# Edits to a minibinder against a Rieske domain-containing protein

The target is a Rieske domain-containing protein from Ktedonobacterales.

Target sequence: MQYHVCHESDIPRGERRSYTVKNIPITLIHSEHGEFYAIYSICPHQRGPLGEGTLTGLTEANQPGDEFGYSRAGEIIRCPWHSFAFDVTTGSCLTAPDKYRVRTYQVKVDKQEVFLEI

Starting binder sequence: QSFAENLREMIKLVEESKKNAPDKKEYDRLLRQLKQILKDPDDTSPEQQDKFQDAMDKVAMIFEDDEEMNKLVRQLRSLQYEMIGQ

Structure prediction before any mutation:
């Protein structure tokens, strides 16, 4: 089922906004690269408000070559309570992927309108 | 009430609603999913988390206007998260 949520301009790049869609608390994320993602808004660690989290990318040593790189801007969300970080594209927790995962939802954009598939 | 007890209650409510449903196929699929989760209610693996969340989304959509069921969905999601966080 496809559900209309908002216009893409309601969420500028690098921002996120929380919605209730069919009684499900969902957070829409507009990445720095112009893609939309959607996650369940509640952190699996002690039910913190993941949807109010800080959006970041990844800072790591470069791939082979040892230079620092920054990638995936706006694709990582950090819960504000205990700073567990989640990959919004997969729902996996970066530091505890075998324990914590958050539900993700497929997002479609059609003529600048944002839809969720549930 | 435990996770398993709440899940059994949800299954009972879905079975009761199925009796009067004009199309039973969607209910049968949901019941199979819920019963599969009940076979190992203590499993907190990410794969089980995915299965559980998919089933809860289906219940929320099918029973959108059912306050009792929506409360049960919220309770089950909360209990599953508590089990993961232990």
């Amino acid at each position: 089922m496809q559900y209309h949520v908002c216009h893409e301009s309601d969420i500028p790049r690098g921002e996120r906004r929380s919605y209730t869609v069919k009684n499900i608390p969902i957070t829409l994320i507009h990445s720095e690269h112009g893609e939309f993602y959607a996650i369940y808004s509640i952190c699996p660690h002690q039910r913190g408000p993941l949807g109010e989290g800080t959006l970041t990318g990844l800072t790591e040593a470069n791939q082979p070559g040892d230079e620092f790189g920054y990638s995936r801007a706006g694709e990582i969300i950090r819960c504000p309570w205990h700073s567990f970080a989640f990959d919004v594209t997969t729902g996996s927790c970066l530091t505890a992927p075998d324990k914590y995962r958050v539900r993700t939802y497929q997002v479609k954009v059609d003529k600048q309108e944002v839809f969720l598939e549930i | 009430q435990s996770f398993a007890e709440n899940l059994r209650e949800m299954i009972k409510l879905v079975e009761e609603s199925k009796k009067n449903a004009p199309d039973k196929k969607e209910y049968d699929r949901l019941l199979r999913q819920l019963k599969q989760i009940l076979k190992d209610p203590d499993d907190t693996s990410p794969e089980q988390q995915d299965k559980f969340q998919d089933a809860m989304d289906k219940v929320a959509m099918i029973f959108e206007d059912d306050e009792e069921m929506n409360k049960l969905v919220r309770q089950l999601r909360s209990l599953q998260y508590e089990m993961i966080g232990q």

All structures and outcomes here are computed predictions, and no affinity has been measured.

## 1. D57K + A60V

D57K + A60V is predicted to leave the binder holding the target far less tightly than the starting design, which is the reference until a mutant surpasses it. Binder Asp57, on helix 3, forms a salt bridge with target Arg103 and a hydrogen bond to Tyr105, while binder Ala60 rests against target Ile24. The mutant cannot be placed reliably. Repulsion between the new lysine and Arg103 is plausible, although the larger valine may contribute.

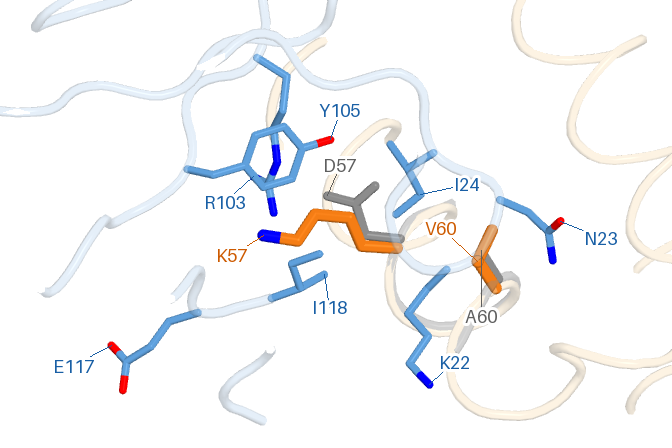
D57K + A60V laid onto the reference pose, with old side chains gray, new ones orange and target residues, including Ile24, Arg103 and Tyr105, blue. These views use one predicted model apiece and draw its polar contacts as dashes; a bond that most other predictions lack is treated as absent in the text.

## 2. D50E + E64K

D50E + E64K pushes predicted binding sharply downward. Binder Asp50 pairs with target Arg101, and Glu64, in a binder loop, pairs with target Lys22. No dependable complex emerges after the edits. Placing lysine opposite lysine is the more obvious liability, but its effect cannot be separated from that of lengthening the acid at position 50.

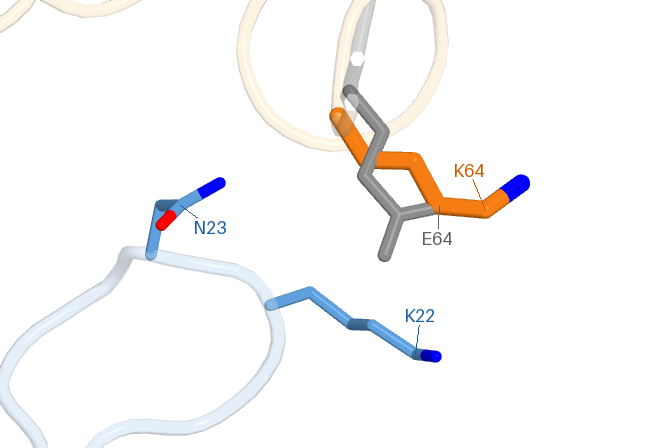
E64K beside target Lys22 and Asn23.

## 3. E64D + Q80F

Following E64D + Q80F, the target is expected to be bound far better, and this mutant becomes the reference. Binder Asp64 keeps the salt bridge to target Lys22 and the backbone hydrogen bond to Asn23. Position 80, on binder helix 4, makes no lasting target contact as either residue. Elsewhere, binder Pro46 and Asp54 gain packing against target Lys99 and Arg103, respectively. A shorter acid may hold the charge pair with less flexibility, but neither edit can be credited alone.

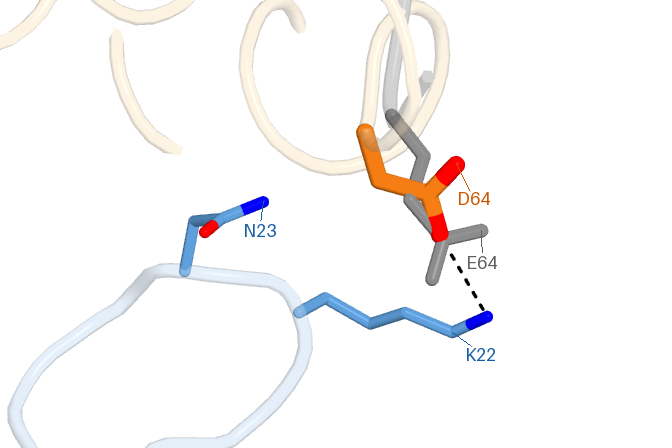
E64D with target Lys22 and Asn23.

## 4. D64P + E82Q

The computed binding call for D64P + E82Q is a loss. Binder Asp64 and Glu82 form salt bridges with target Lys22 and Arg47, respectively. Their replacements are uncharged: Pro64 only grazes target Lys22 and Asn23, and Gln82 scarcely reaches Arg47. Either missing charge pair could account for the decline.

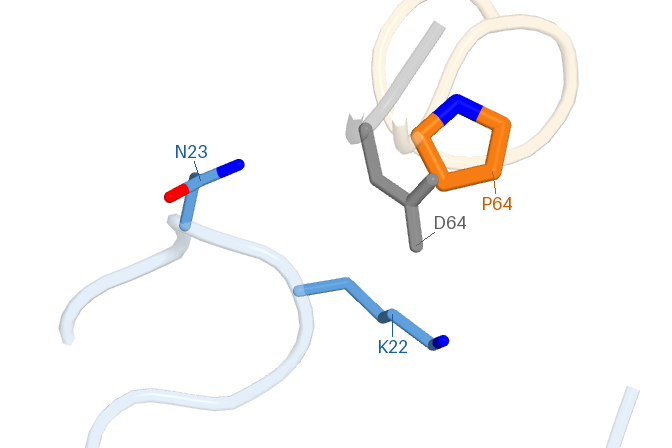
D64P near target Lys22 and Asn23.

## 5. D57V + D64K

The predicted affinity of D57V + D64K, set against the reference, comes out far behind. Valine cannot reproduce the polar bonds from binder Asp57 to target Arg103 and Tyr105, and lysine reverses the charge facing target Lys22. Together these changes may explain why no convincing binding mode is found.

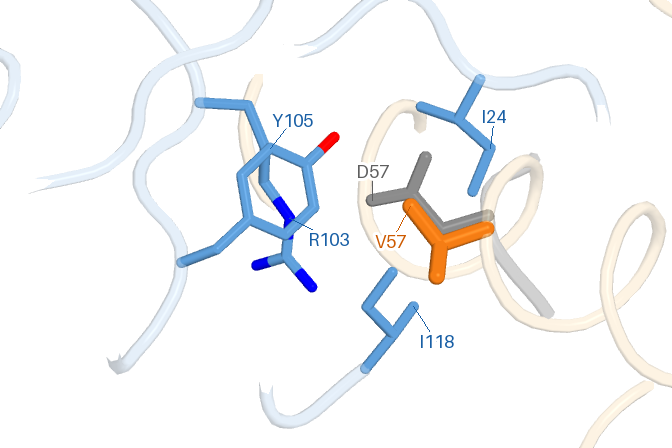
D57V laid onto the reference pose among target Ile24, Arg103, Tyr105 and Ile118.

## 6. D64K + N70D

In the model, D64K + N70D leaves the binder attached much less tightly. Binder Lys64 loses the salt bridge and hardly meets target Lys22, and the backbone hydrogen bond to Asn23 disappears. Binder position 70 only brushes target Asn23 before and after, so the charge reversal is the likelier cause. Added packing of binder Asp57 against target Ile118 does not compensate.

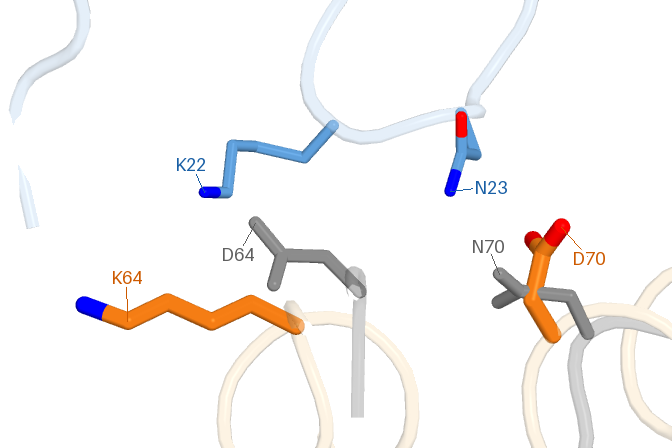
D64K + N70D beside target Lys22 and Asn23.

## 7. Q49Y + D50K + E82A + I84T

Q49Y + D50K + E82A + I84T drives modelled binding steeply downward. In the reference, binder Gln49 hydrogen-bonds to the target backbone at Lys99 and Arg101, binder Asp50 and Glu82 pair with target Arg101 and Arg47, and binder Ile84 lies against target Tyr100. The mutant has no reliable placement. Reversing one acid's charge and removing another's probably matters, but the individual effects are unresolved.

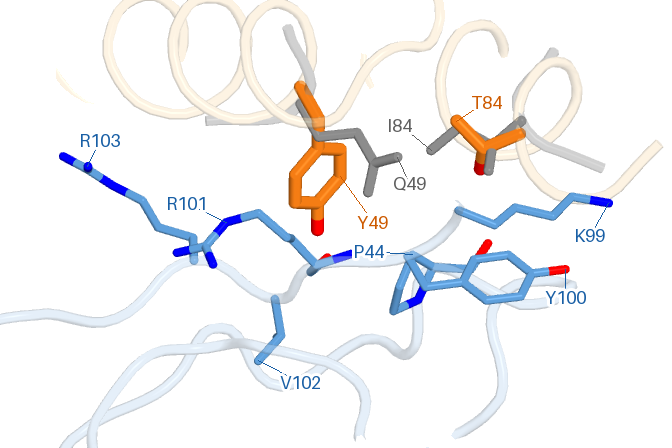
Q49Y + I84T laid onto the reference pose near target Pro44, Lys99, Tyr100 and Arg101.

## 8. P46E + M61Y + D64H + I84F

Following P46E + M61Y + D64H + I84F, the target is predicted to be bound far worse than by the reference. The mutant's position is uncertain, so only the earlier contacts offer clues. Glutamate replaces a proline that sits against the target's acidic Asp98, and histidine removes the acid facing target Lys22. The new aromatic rings may also crowd the sites where binder Met61 meets target Tyr3 and Ile118 and binder Ile84 meets target Tyr100.

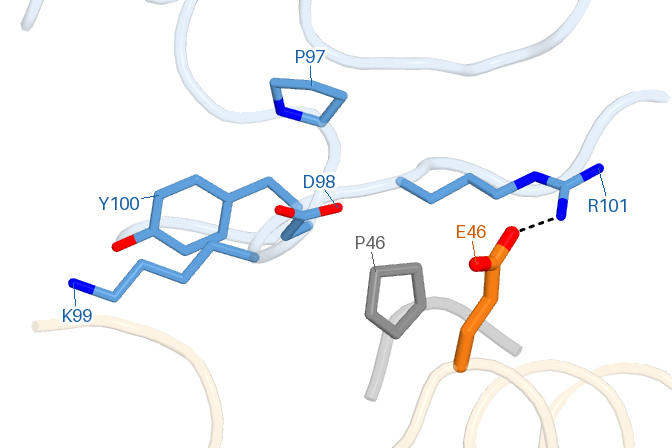
P46E alongside target Asp98, Lys99 and Arg101.

## 9. D57M + Y81M

The predicted binding call for D57M + Y81M is a large loss. Binder Tyr81 spreads across target Tyr40, Ile42, Cys43, Pro44 and Arg47 and hydrogen-bonds to the Ile42 backbone. Methionine offers neither that ring and hydroxyl nor the charge that binder Asp57 presents to target Arg103. No trustworthy complex results, perhaps because helices 3 and 4 of the binder lose support together.

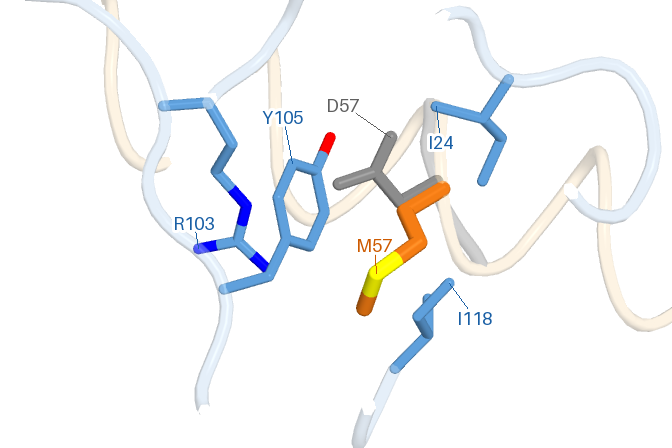
D57M laid onto the reference pose beside target Ile24, Arg103 and Tyr105.

## 10. D50E + D57E

Set against the reference, the computed affinity of D50E + D57E falls far behind. The edits preserve the negative charges facing target Arg101 and Arg103, yet the binder no longer adopts a well-defined position. This suggests that side-chain length matters at one or both sites, since an extra methylene could displace a carboxylate from its partner.

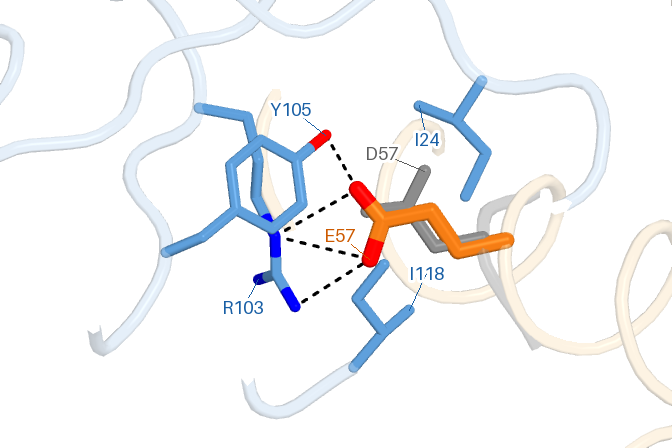
D57E with target Ile24, Arg103, Tyr105 and Ile118.

## 11. A60H + D64Y

A60H + D64Y is expected to leave the binder gripping the target far less tightly. Binder His60 reaches target Asn23 as well as Ile24, while binder Tyr64 keeps the backbone hydrogen bond to Asn23 but loses the pairing with target Lys22. Farther away, binder Tyr81 loses its bond to target Ile42 and its contact with Cys43, although binder Arg77 gains a hydrogen bond to target Tyr40. Besides removing a charge, the edits may shift how the binder sits.

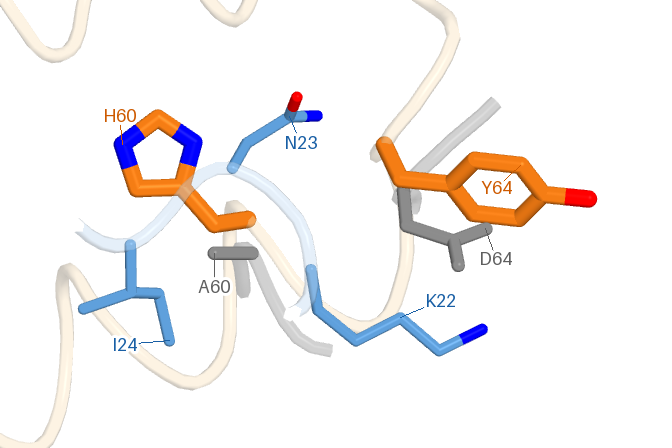
A60H + D64Y near target Lys22, Asn23 and Ile24.

## 12. D50Q + D64T

D50Q + D64T pushes predicted binding far downward. Neutral polar residues replace the binder acids paired with target Arg101 and Lys22, and the mutant cannot be positioned with confidence. Hydrogen-bonding capacity appears to be a poor substitute for charge at one or both sites.

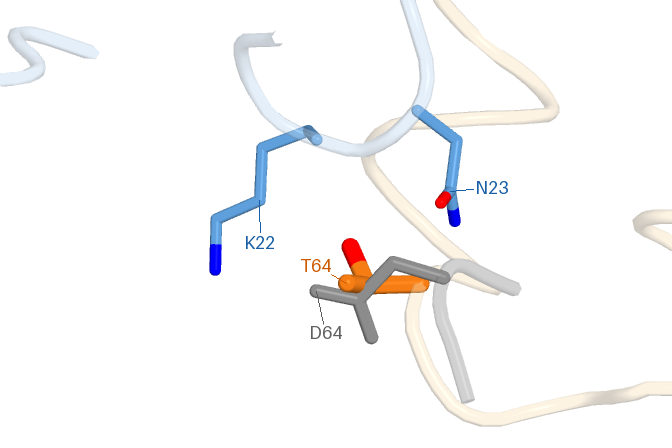
D64T beside target Lys22 and Asn23.

## 13. E82D + G85N

Following E82D + G85N, the target is predicted to be bound better, and both edits join the reference. Binder Asp82 retains the salt bridge to target Arg47. Whereas binder Gly85 has no persistent contact, Asn85 hydrogen-bonds to the target's Pro44 backbone and to Tyr100. These bonds plausibly outweigh the packing lost between binder Pro46 and target Lys99, and between binder positions 81 and 82 and Arg47, though neither edit is tested alone.

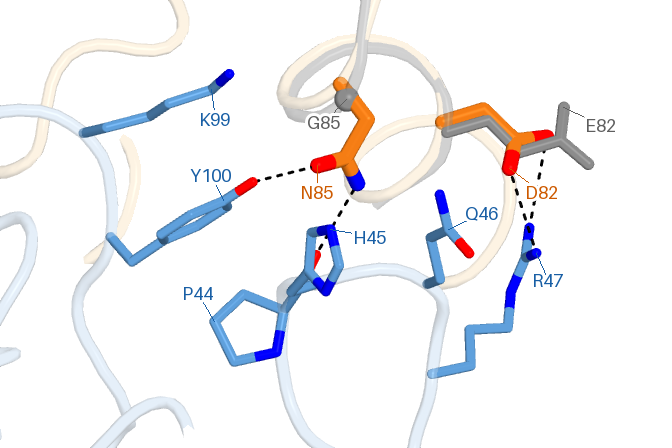
E82D + G85N among target Pro44, Arg47 and Tyr100.

## 14. Q49L + D54W + M61W + Y81L

The modelled binding call for Q49L + D54W + M61W + Y81L is a large loss. Binder Leu49 touches target Arg101 but cannot make glutamine's bonds to the target backbone, and binder Trp54 gives up the salt bridge to target Arg103. Binder Leu81 contacts target Pro44 and Arg47 but loses Tyr40, Ile42 and Cys43. Binder Trp61 extends to target Met1, and new hydrogen bonds appear elsewhere, but these gains seem insufficient to replace the original polar contacts.

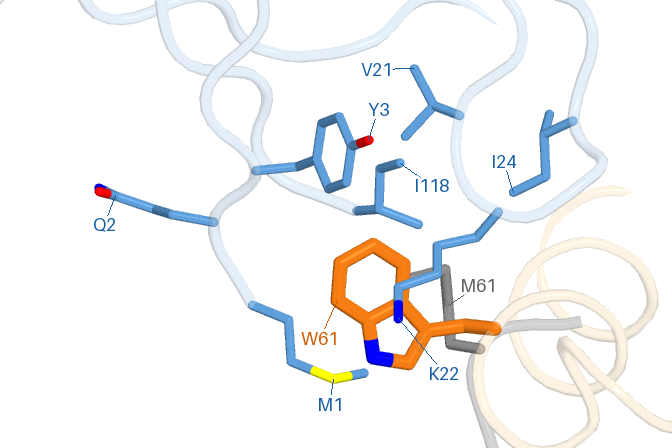
M61W with target Met1, Tyr3, Lys22 and Ile118.

## 15. D42G + N70Q + S78D + Y81I

The predicted affinity of D42G + N70Q + S78D + Y81I comes out about even with the reference, and the edits are not kept. Binder Gln70 now lies against target Asn23, and binder Asp78 makes a salt bridge to target Arg47 in place of serine's side-chain hydrogen bond. Conversely, binder Ile81 loses target Tyr40, Ile42 and Cys43, and binder Asn85 loses its bond to target Pro44. Binder position 42 stays out of regular contact. Gains and losses may cancel, and Tyr81 is evidently replaceable in this combination.

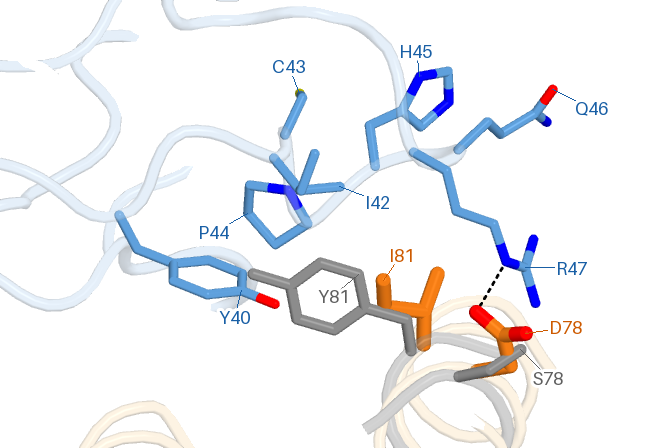
S78D + Y81I near target Tyr40, Ile42, Pro44 and Arg47.

## 16. L13R + A60S + M61V + N70Q

L13R + A60S + M61V + N70Q is predicted to leave the binder holding the target more tightly, making this mutant the reference. Binder Ser60 still meets target Ile24, and binder Val61 preserves the packing against target Tyr3, Lys22 and Ile118. Position 13, on binder helix 1, has no sustained target contact. The clearest difference is that the longer binder Gln70 settles against target Asn23. That contact also occurs in mutant 15 without a net gain, so the source of the improvement remains uncertain.

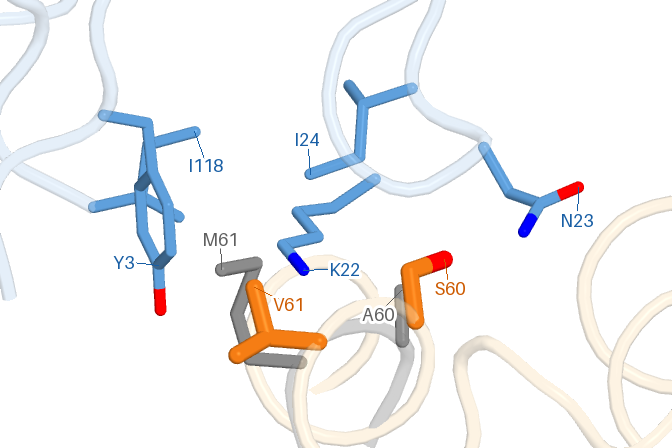
A60S + M61V with target Tyr3, Lys22, Ile24 and Ile118.

## 17. Q49F + Q70S

Q49F + Q70S moves computed binding downward. Binder Phe49 lies against target Arg101 and Val102 but forfeits the hydrogen bonds to the target backbone, while binder Ser70 trades packing for a hydrogen bond to target Asn23. Binder Pro46, Asp50 and Asp54 also lose packing, suggesting that the ring unsettles this end of helix 3.

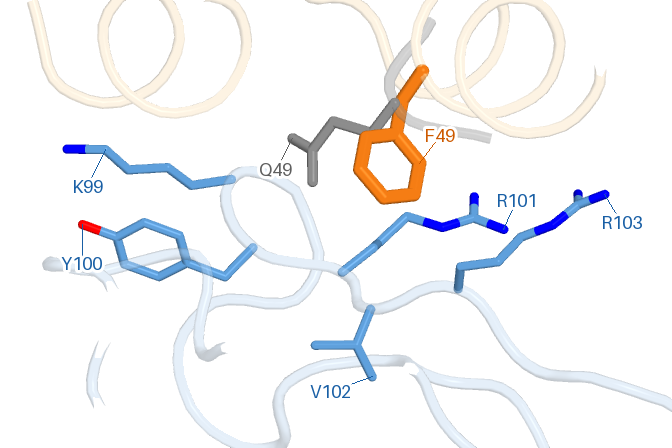
Q49F beside target Lys99, Arg101 and Val102.

## 18. P46A + S78D + Y81F + N85Y

Following P46A + S78D + Y81F + N85Y, the target is expected to be bound worse than by the reference. Binder Ala46 loses target Asp98 and only skims Arg101. Binder Phe81 keeps much of tyrosine's packing but lacks the hydroxyl to bond with target Ile42. Binder Tyr85 exchanges the bonds to target Pro44 and Tyr100 for contacts with His45 and Gln46. The salt bridge from binder Asp78 to target Arg47 apparently cannot offset these changes.

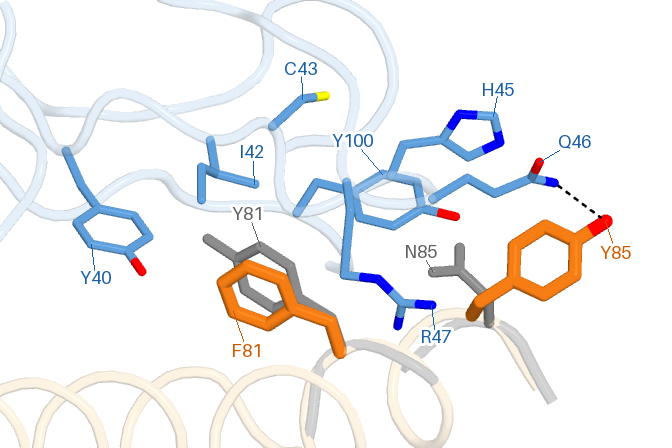
Y81F + N85Y among target Tyr40, Ile42, His45, Gln46 and Tyr100.

## Final design and target preferences

Mutant 16 is the best design overall, with predicted binding far better than at the start. It carries L13R + A60S + M61V + E64D + N70Q + Q80F + E82D + G85N.

Final binder sequence: QSFAENLREMIKRVEESKKNAPDKKEYDRLLRQLKQILKDPDDTSPEQQDKFQDAMDKVSVIFDDDEEMQKLVRQLRSLFYDMINQ

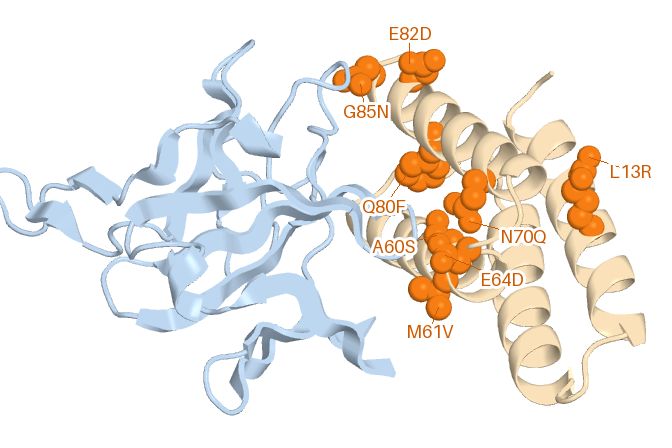
The final complex, with the target pale blue, the binder pale orange and side chains that differ from the start as orange spheres.

The predictions favor short acids opposite the target's basic residues: binder Asp50 against Arg101, Asp54 and Asp57 against Arg103, Asp64 against Lys22, and Asp82 against Arg47. They also favor amides that hydrogen-bond to the target backbone, namely binder Gln49 and Asn85. The preferred packing comes from binder Pro46, a small residue at 60, a modest hydrophobic residue at 61, Gln70 and Ile84. Binder Tyr81 combines packing with a hydrogen bond to target Ile42, although isoleucine is tolerated there in one combination.

The predictions disfavor neutralizing or reversing the interface acids, lengthening Asp50 and Asp57 together, and trading hydrogen bonds for hydrophobic bulk. Because every mutant combines edits, these preferences for individual positions remain inferences.